The target is the toxin RelG: MGYTLRYHPSVKTEDLPKLDKRTAARIREAIETRLLTAPEEYGEPLRRTLKGYWKLRVGDYRVVFRVRDSDILILGIIHRKEVYRVMEKKRTKDSKR

The starting antibody Fv, numbered sequentially along each chain, is: VH: QVQLQESGPGLVKPSETLSLTCTVSGFDISKSAKHWVRQAPGKGLEWLGVIYRFGRTNYNTPFTSRLTISVDTSKNQFSLKLSSVTAADTAVYYCARLKGSPFAHWGQGTLVTVSS VL: EIVLTQSPDFQSVTPKEKVTITCRASQSVDKNLHWYQQKPDQSPKLLIKHADDLLSGIPSRFSGSGSGTDFTLTINSLEAEDAATYYCQQNYRPPITFGQGTKLEIK

Computed backbone of the complex, before any changes:
């Protein structure tokens, strides 16, 4: 038994296309080797409007994720300067449902 | 309050197995990673290894053949066994908990001396 | 394995002076570099996380900087209680490693 990794659809449609192949590969490796192993050891909790979410630092990018039991949901792969702005926009789109 | 406390024999004979227990309170050890760190007298800190939430372990390279870390969730404890000890294994042993990447919580440490 | 090398190994310092301790990583650890203080017969105490994030309750004379491979711990005006051994630690990639330590003594 271990962690199950899932990606929010917006990661594939909005976040990954903005990355070059080398950066995307580096981030995927970090997710698979660090988050699948110990998400709360490598990640840091986010605050304020993003309370309940976590971030993993990979270069200038942040992998925003949530852990629920053994499920890790990747919610965003976002430049460090834009995390709150982009994630708040993504949450607004989801809440309209 | 998060607390960790090491316990076990302070003296171990060469070639025998060093066995320590960490008793924790203030968090659910079944849902966290559990670490051991040691420090030889007058020397620096050395990470020994970890047992993760689902039982997978990762041991520092020099210890892969001698180290076993295990968990007893019913007692809220995890343990270290280091086999075939020598004088080089004399150290203060700490159990420790990561939070957000650094070791935020440490036990008080227990000195284990390896001597005939 | 990521090796952390601290400098200096030892320093004897006059009170009120500025102290700088460096930590160099053999490969990038991003900002996953943390600083500890250890006094004799005590467990290590976390001072700074993620290179520059000072923990609550730690005096403001302590600060950290750096990213990648080069990191610095600064004590702006040394006090007698700061005599201790200081360690850097990375958790960017297993195995977790520590610097060899920097011992500060007061003249």

All structures here, and all gains, losses and ties, are computed estimates rather than measurements.

## Variant 1

The variant with heavy-chain F54T and light-chain H50K, modelled with the target, is seemingly a far weaker binder than its parent, the starting design. Heavy-chain Phe54 rests against target Met1, Gly2, Tyr3 and Ser70, while light-chain His50 hydrogen-bonds to target Glu44 and lies against Arg57. The variant has no reliable placement, but threonine may cover too little surface, and lysine may repel Arg57.

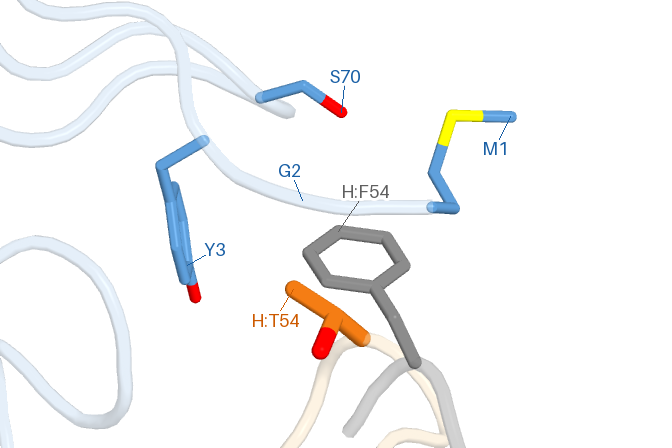
Heavy-chain F54T, with the old side chain gray, the new one orange, and target Met1, Gly2, Tyr3 and Ser70 blue. These views use one predicted model apiece and draw its polar contacts as dashes; the description keeps to bonds found in a majority of the models.

## Variant 2

Under heavy-chain R56E and S101F, the interface is predicted to weaken. Neither new residue holds a steady contact, and the backbone hydrogen bond from position 101 to target Glu41 disappears. Neighbouring residues find new partners, but heavy-chain His35 and Phe54 lose contacts, suggesting a wider shift in fit.

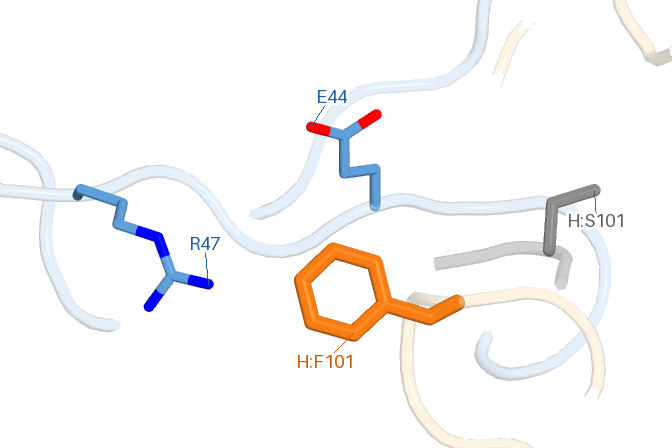
Heavy-chain S101F near target Glu44 and Arg47, with the parent overlaid on the new pose.

## Variant 3

The variant with heavy-chain H35D, R56K and G100R is predicted to perform far worse than the parent. Its Arg100 gains contacts, including a salt bridge to target Glu44, and its Lys56 hydrogen-bonds to target Thr37. However, heavy-chain positions 35, 98 and 101 all release target Glu41, which the new aspartate may repel. New bonds need not repay the loss of old ones.

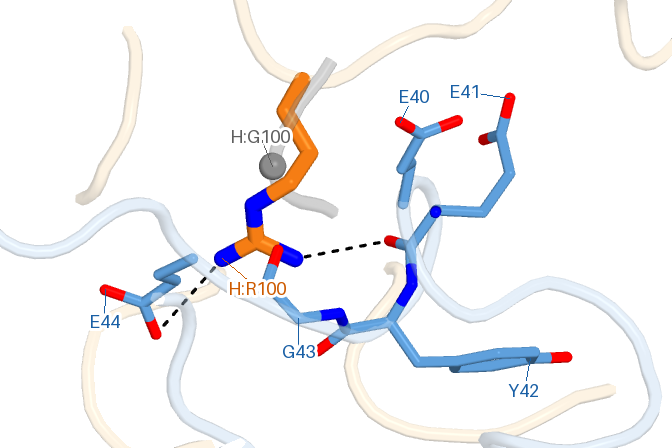
Heavy-chain G100R beside target Glu40 through Glu44.

## Variant 4

Combining heavy-chain L98G with light-chain D30G and P94R is expected to make binding much worse. The glycines remove side chains that lay against target Glu41 and hydrogen-bonded to the Gly59 backbone, respectively. They may also loosen the loops, although no dependable complex emerges to show this.

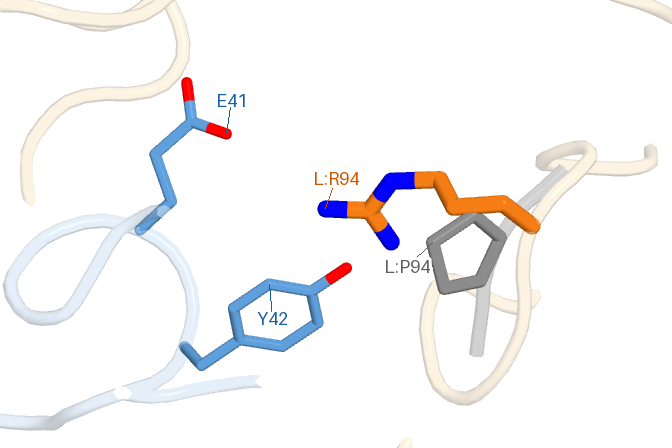
Light-chain P94R, overlaid on the parent's pose, near target Glu41 and Tyr42.

## Variant 5

With heavy-chain F54W and light-chain N91L and P94L, the modelled antibody appears a far weaker binder. Its position on the target is uncertain. Tryptophan may be too bulky for phenylalanine's site at the target's N-terminus, but either leucine, replacing a residue that grazes target Tyr42, could also be responsible.

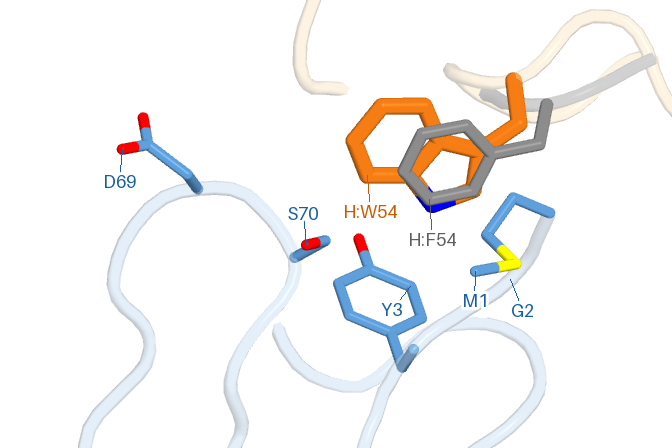
Heavy-chain F54W with target Met1, Gly2, Tyr3, Asp69 and Ser70.

## Variant 6

Under heavy-chain Y52G and R56G and light-chain N91G, the computed interface becomes much weaker. Heavy-chain Tyr52 covers target Thr37 and Ala38 in the parent, whereas the other two residues make only glancing contact. Losing the ring plausibly matters, though the variant has no trustworthy placement.

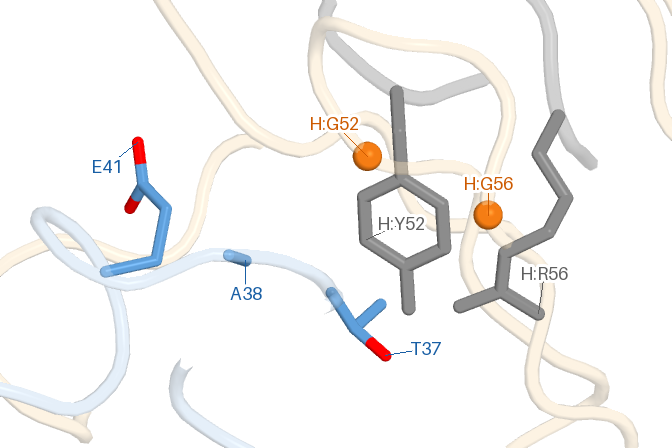
Heavy-chain Y52G and R56G near target Thr37, Ala38 and Glu41.

## Variant 7

The heavy-chain R53K and F54V variant performs far worse than the parent in prediction. Its Lys53 trades a hydrogen bond to the target's Asp69 backbone for a salt bridge with Glu40. Its Val54 retains only target Tyr3, suggesting that a short, branched side chain cannot span this patch.

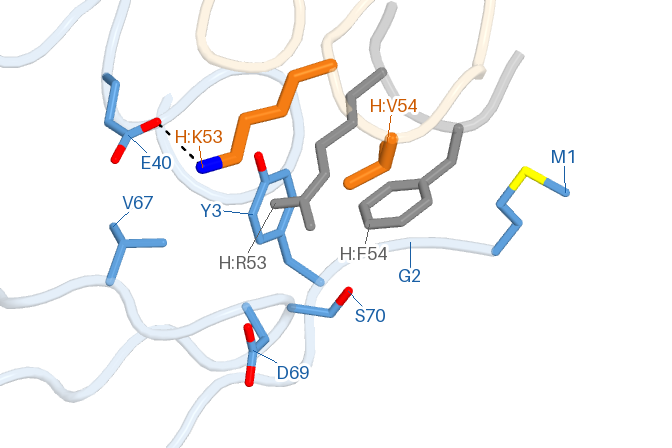
Heavy-chain R53K and F54V with target Met1 through Tyr3, Glu40, Asp69 and Ser70.

## Variant 8

The variant with heavy-chain F54L and light-chain Y92F is expected to bind about as well as the parent. Leucine keeps target Gly2 and Tyr3, and light-chain position 92 remains marginal. New hydrogen bonds, from heavy-chain Arg53 to target Glu40 and light-chain Asn91 to target Glu41, may offset the lost packing. The starting design remains the parent.

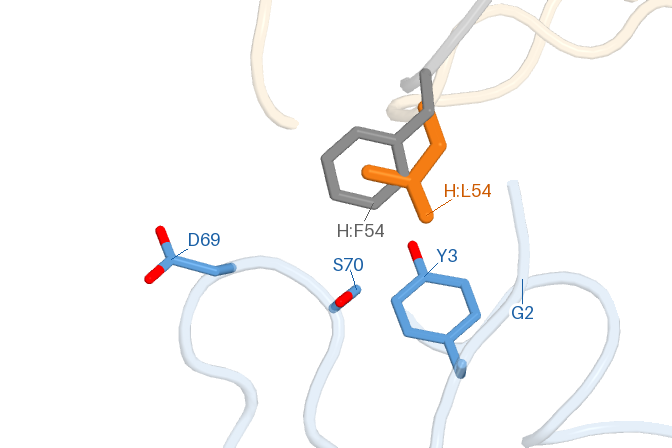
Heavy-chain F54L near target Gly2, Tyr3, Asp69 and Ser70, with the parent overlaid on the new pose.

## Variant 9

Modelled with heavy-chain S101D and light-chain K31E and P94E, the antibody is seemingly a stronger binder. Heavy-chain Asp101 exchanges a backbone bond to target Glu41 for a salt bridge with Arg34. Light-chain position 31, previously disengaged, now pairs with target Arg26 and hydrogen-bonds to the Gly59 backbone, while light-chain position 94 still only brushes target Tyr42. Matching acids to the target's arginines is a likely explanation. All three mutations carry forward.

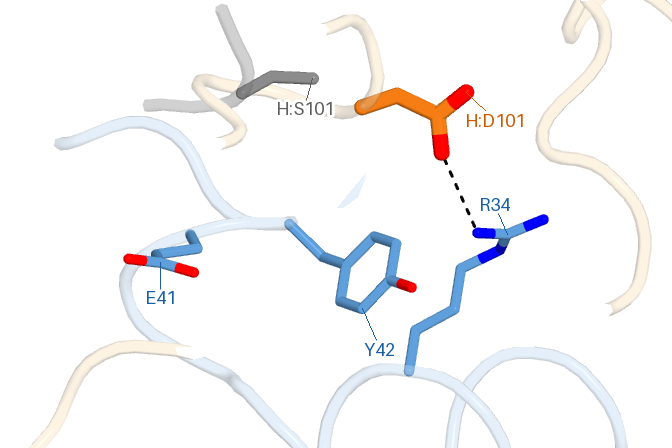
Heavy-chain S101D with target Arg34, Glu41 and Tyr42.

## Variant 10

Under light-chain D30E and I96Y, the interface is predicted to strengthen. Light-chain Glu30 keeps the salt bridge that aspartate makes with target Arg26 in the parent. Light-chain Tyr96 reaches target Tyr42, adding packing and a hydrogen bond where isoleucine had no lasting contact. This may help outweigh the salt bridges lost by heavy-chain Arg97 and Asp101. Both mutations enter the parent.

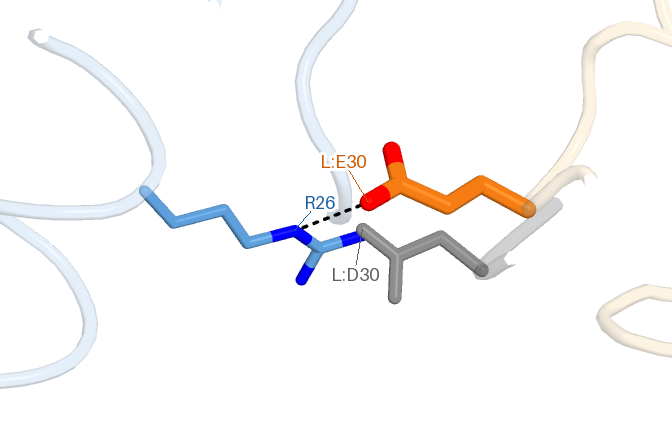
Light-chain D30E beside target Arg26.

## Variant 11

The variant with heavy-chain L98K and light-chain E31Q is computed to perform worse than the parent. Lysine engages target Glu41 and Tyr42 more fully than leucine does, but glutamine drops the hydrogen bond to target Gly59. Light-chain Asn32 also releases target Arg34, so the losses may exceed the local gain.

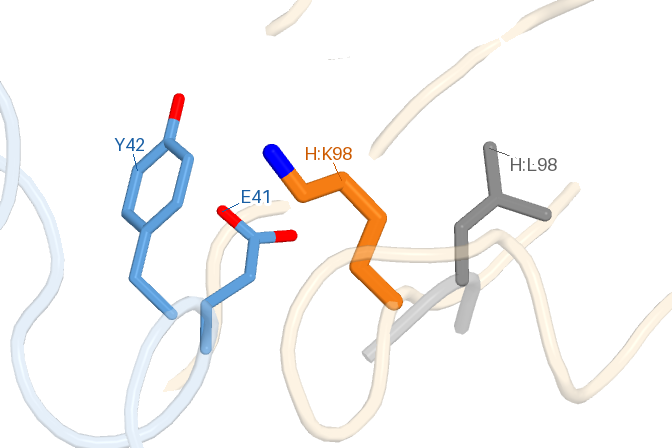
Heavy-chain L98K with target Glu41 and Tyr42.

## Variant 12

With heavy-chain Y52N and light-chain H50P, the antibody is expected to bind far worse. No credible complex emerges. Asparagine lacks the ring that covers target Thr37 and Ala38, while proline cannot reproduce histidine's hydrogen bond to target Glu44 and may distort its loop.

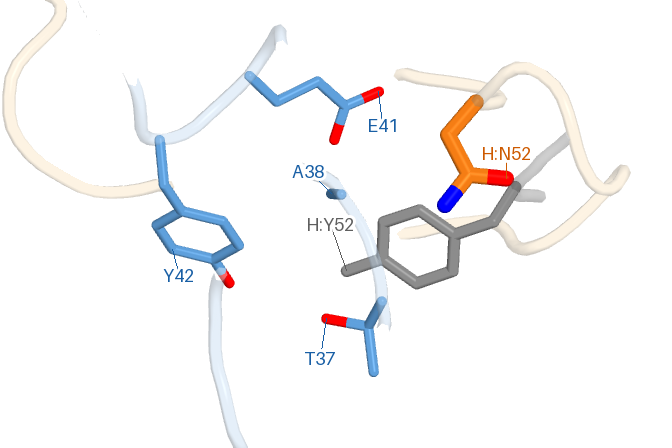
Heavy-chain Y52N near target Thr37, Ala38, Glu41 and Tyr42.

## Variant 13

The heavy-chain P102G and F103L variant appears, in the model, to be a stronger binder. Neither position steadily touches the target before or after, so direct contacts do not explain this. The loop may settle differently: heavy-chain Ala33, Tyr52 and Arg53 gain contacts with target Glu41, Tyr42 and Tyr3, respectively. This variant becomes the parent.

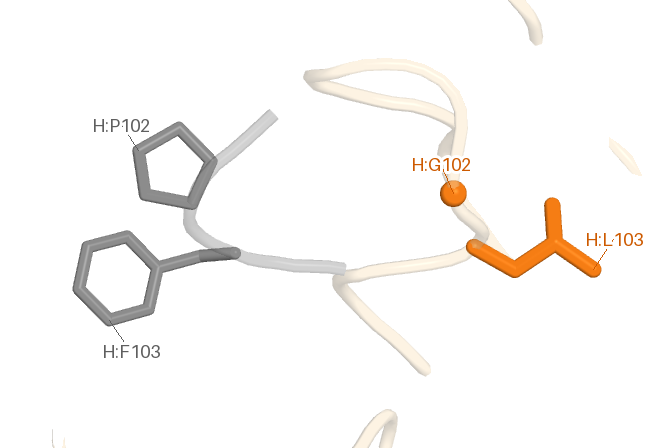
Heavy-chain P102G and F103L, with the parent overlaid on the new pose and no target residue close enough to draw.

## Variant 14

Under heavy-chain K31M and F54Y and light-chain Y92V, the predicted interface becomes far weaker. Light-chain Tyr92 now lies against target Arg26 and hydrogen-bonds to it, a role valine is unlikely to fill. Methionine removes a positive charge near target acids, and the new hydroxyl may crowd the target's N-terminus. With no reliable placement, these remain guesses.

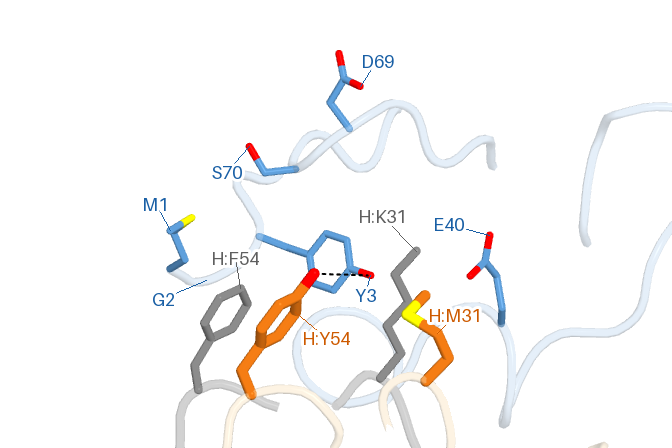
Heavy-chain K31M and F54Y with target Met1 through Tyr3, Glu40, Asp69 and Ser70.

## Variant 15

The variant with heavy-chain R53V and light-chain E31Q is predicted to perform much worse than the parent. Valine keeps target Tyr3 and picks up Thr37 and Ala38, but forfeits arginine's salt bridge and hydrogen bond to Asp69. Glutamine's new bond to target Arg57 apparently does not compensate.

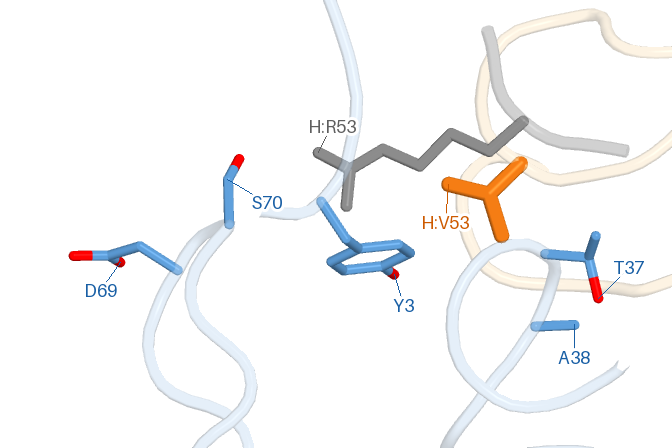
Heavy-chain R53V among target Tyr3, Thr37, Ala38, Asp69 and Ser70.

## Variant 16

The heavy-chain Y52M and R97K variant is expected to bind less well. Methionine keeps target Thr37 but loses Ala38 and Tyr42, consistent with roles for both tyrosine's ring and its hydroxyl. Heavy-chain Lys97 preserves the salt bridge to target Glu41, yet heavy-chain Lys99 loses its own, so even this conservative mutation may contribute.

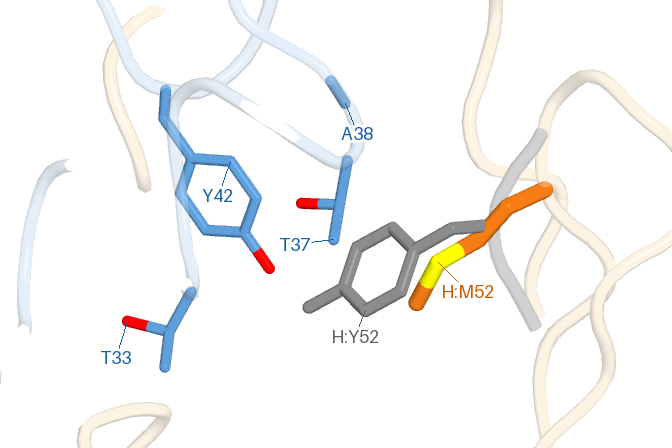
Heavy-chain Y52M near target Thr33, Thr37, Ala38 and Tyr42.

## Variant 17

Modelled with heavy-chain L98I and K99L and light-chain N91L, the antibody seems a far weaker binder. Its placement is unresolved. Leucine cannot replace the salt bridge from heavy-chain Lys99 to target Glu41, and isoleucine may fit differently against target Glu41 and Tyr42. The light-chain mutation might also disturb a backbone bond to target Arg34.

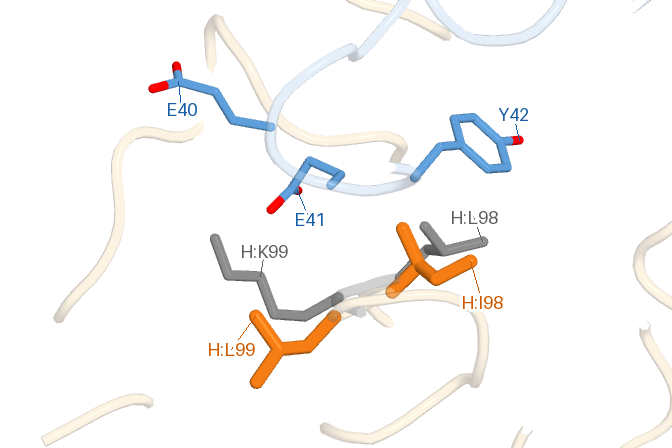
Heavy-chain L98I and K99L, overlaid on the parent's pose, near target Glu40, Glu41 and Tyr42.

## Variant 18

Under heavy-chain G100Y and light-chain Y96I, the interface is predicted to become neither stronger nor weaker. Heavy-chain Tyr100 keeps glycine's backbone bond to target Glu41 and adds packing against Glu44, while light-chain Ile96 gives up the hydrogen bond to target Tyr42. The effects may cancel, and the parent is retained.

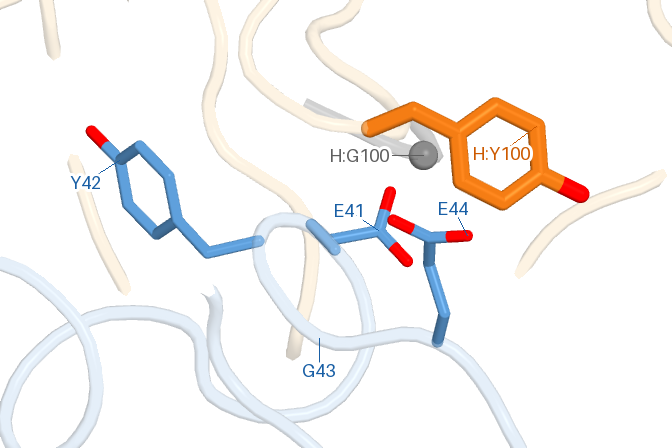
Heavy-chain G100Y beside target Glu41 through Glu44.

## What the predictions favor

The best design is variant 13: VH: QVQLQESGPGLVKPSETLSLTCTVSGFDISKSAKHWVRQAPGKGLEWLGVIYRFGRTNYNTPFTSRLTISVDTSKNQFSLKLSSVTAADTAVYYCARLKGDGLAHWGQGTLVTVSS VL: EIVLTQSPDFQSVTPKEKVTITCRASQSVEENLHWYQQKPDQSPKLLIKHADDLLSGIPSRFSGSGSGTDFTLTINSLEAEDAATYYCQQNYREPYTFGQGTKLEIK

It carries heavy-chain S101D, P102G and F103L and light-chain D30E, K31E, P94E and I96Y. It is predicted to bind far better than the start, with a confidently modelled interface.

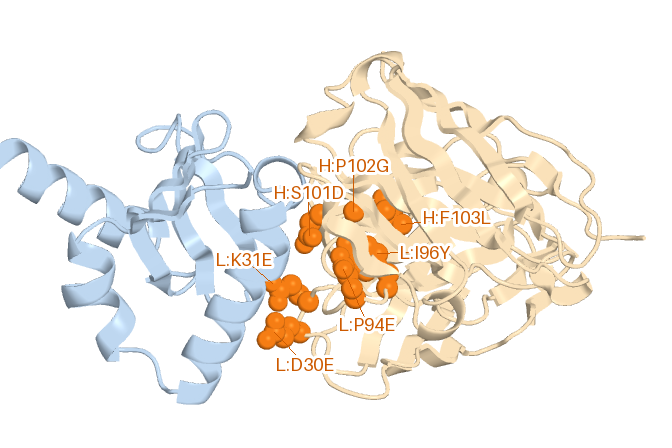
The final complex, with the target pale blue, the binder pale orange and mutated side chains as orange spheres.

The predictions favor surrounding target Glu41 with heavy-chain groups: positive charges at 97 and 99, leucine at 98, and backbone hydrogen bonds from 33, 100 and 101. Acids at heavy-chain 101 and light-chain 30 complement target Arg34 and Arg26, while light-chain Lys49 and Arg93 pair with target Glu44 and Glu29.

Tyrosine suits heavy-chain 52, against target Thr37, Ala38 and Tyr42, and light-chain 92, against target Arg26. Light-chain Tyr96 appears more replaceable. Heavy-chain 53 favors arginine for target Asp69, and heavy-chain 54 favors phenylalanine at the target's N-terminus, with leucine tolerated in one combination. Smaller residues at heavy-chain 102 and 103 seem to help indirectly.

Because the mutations come in groups, individual roles remain inferences. On that basis, the predictions argue against removing the ring at heavy-chain 52, placing short, polar or oversized residues at heavy-chain 54, replacing heavy-chain Arg53 or light-chain His50, and stripping target Glu41 of its charged partners.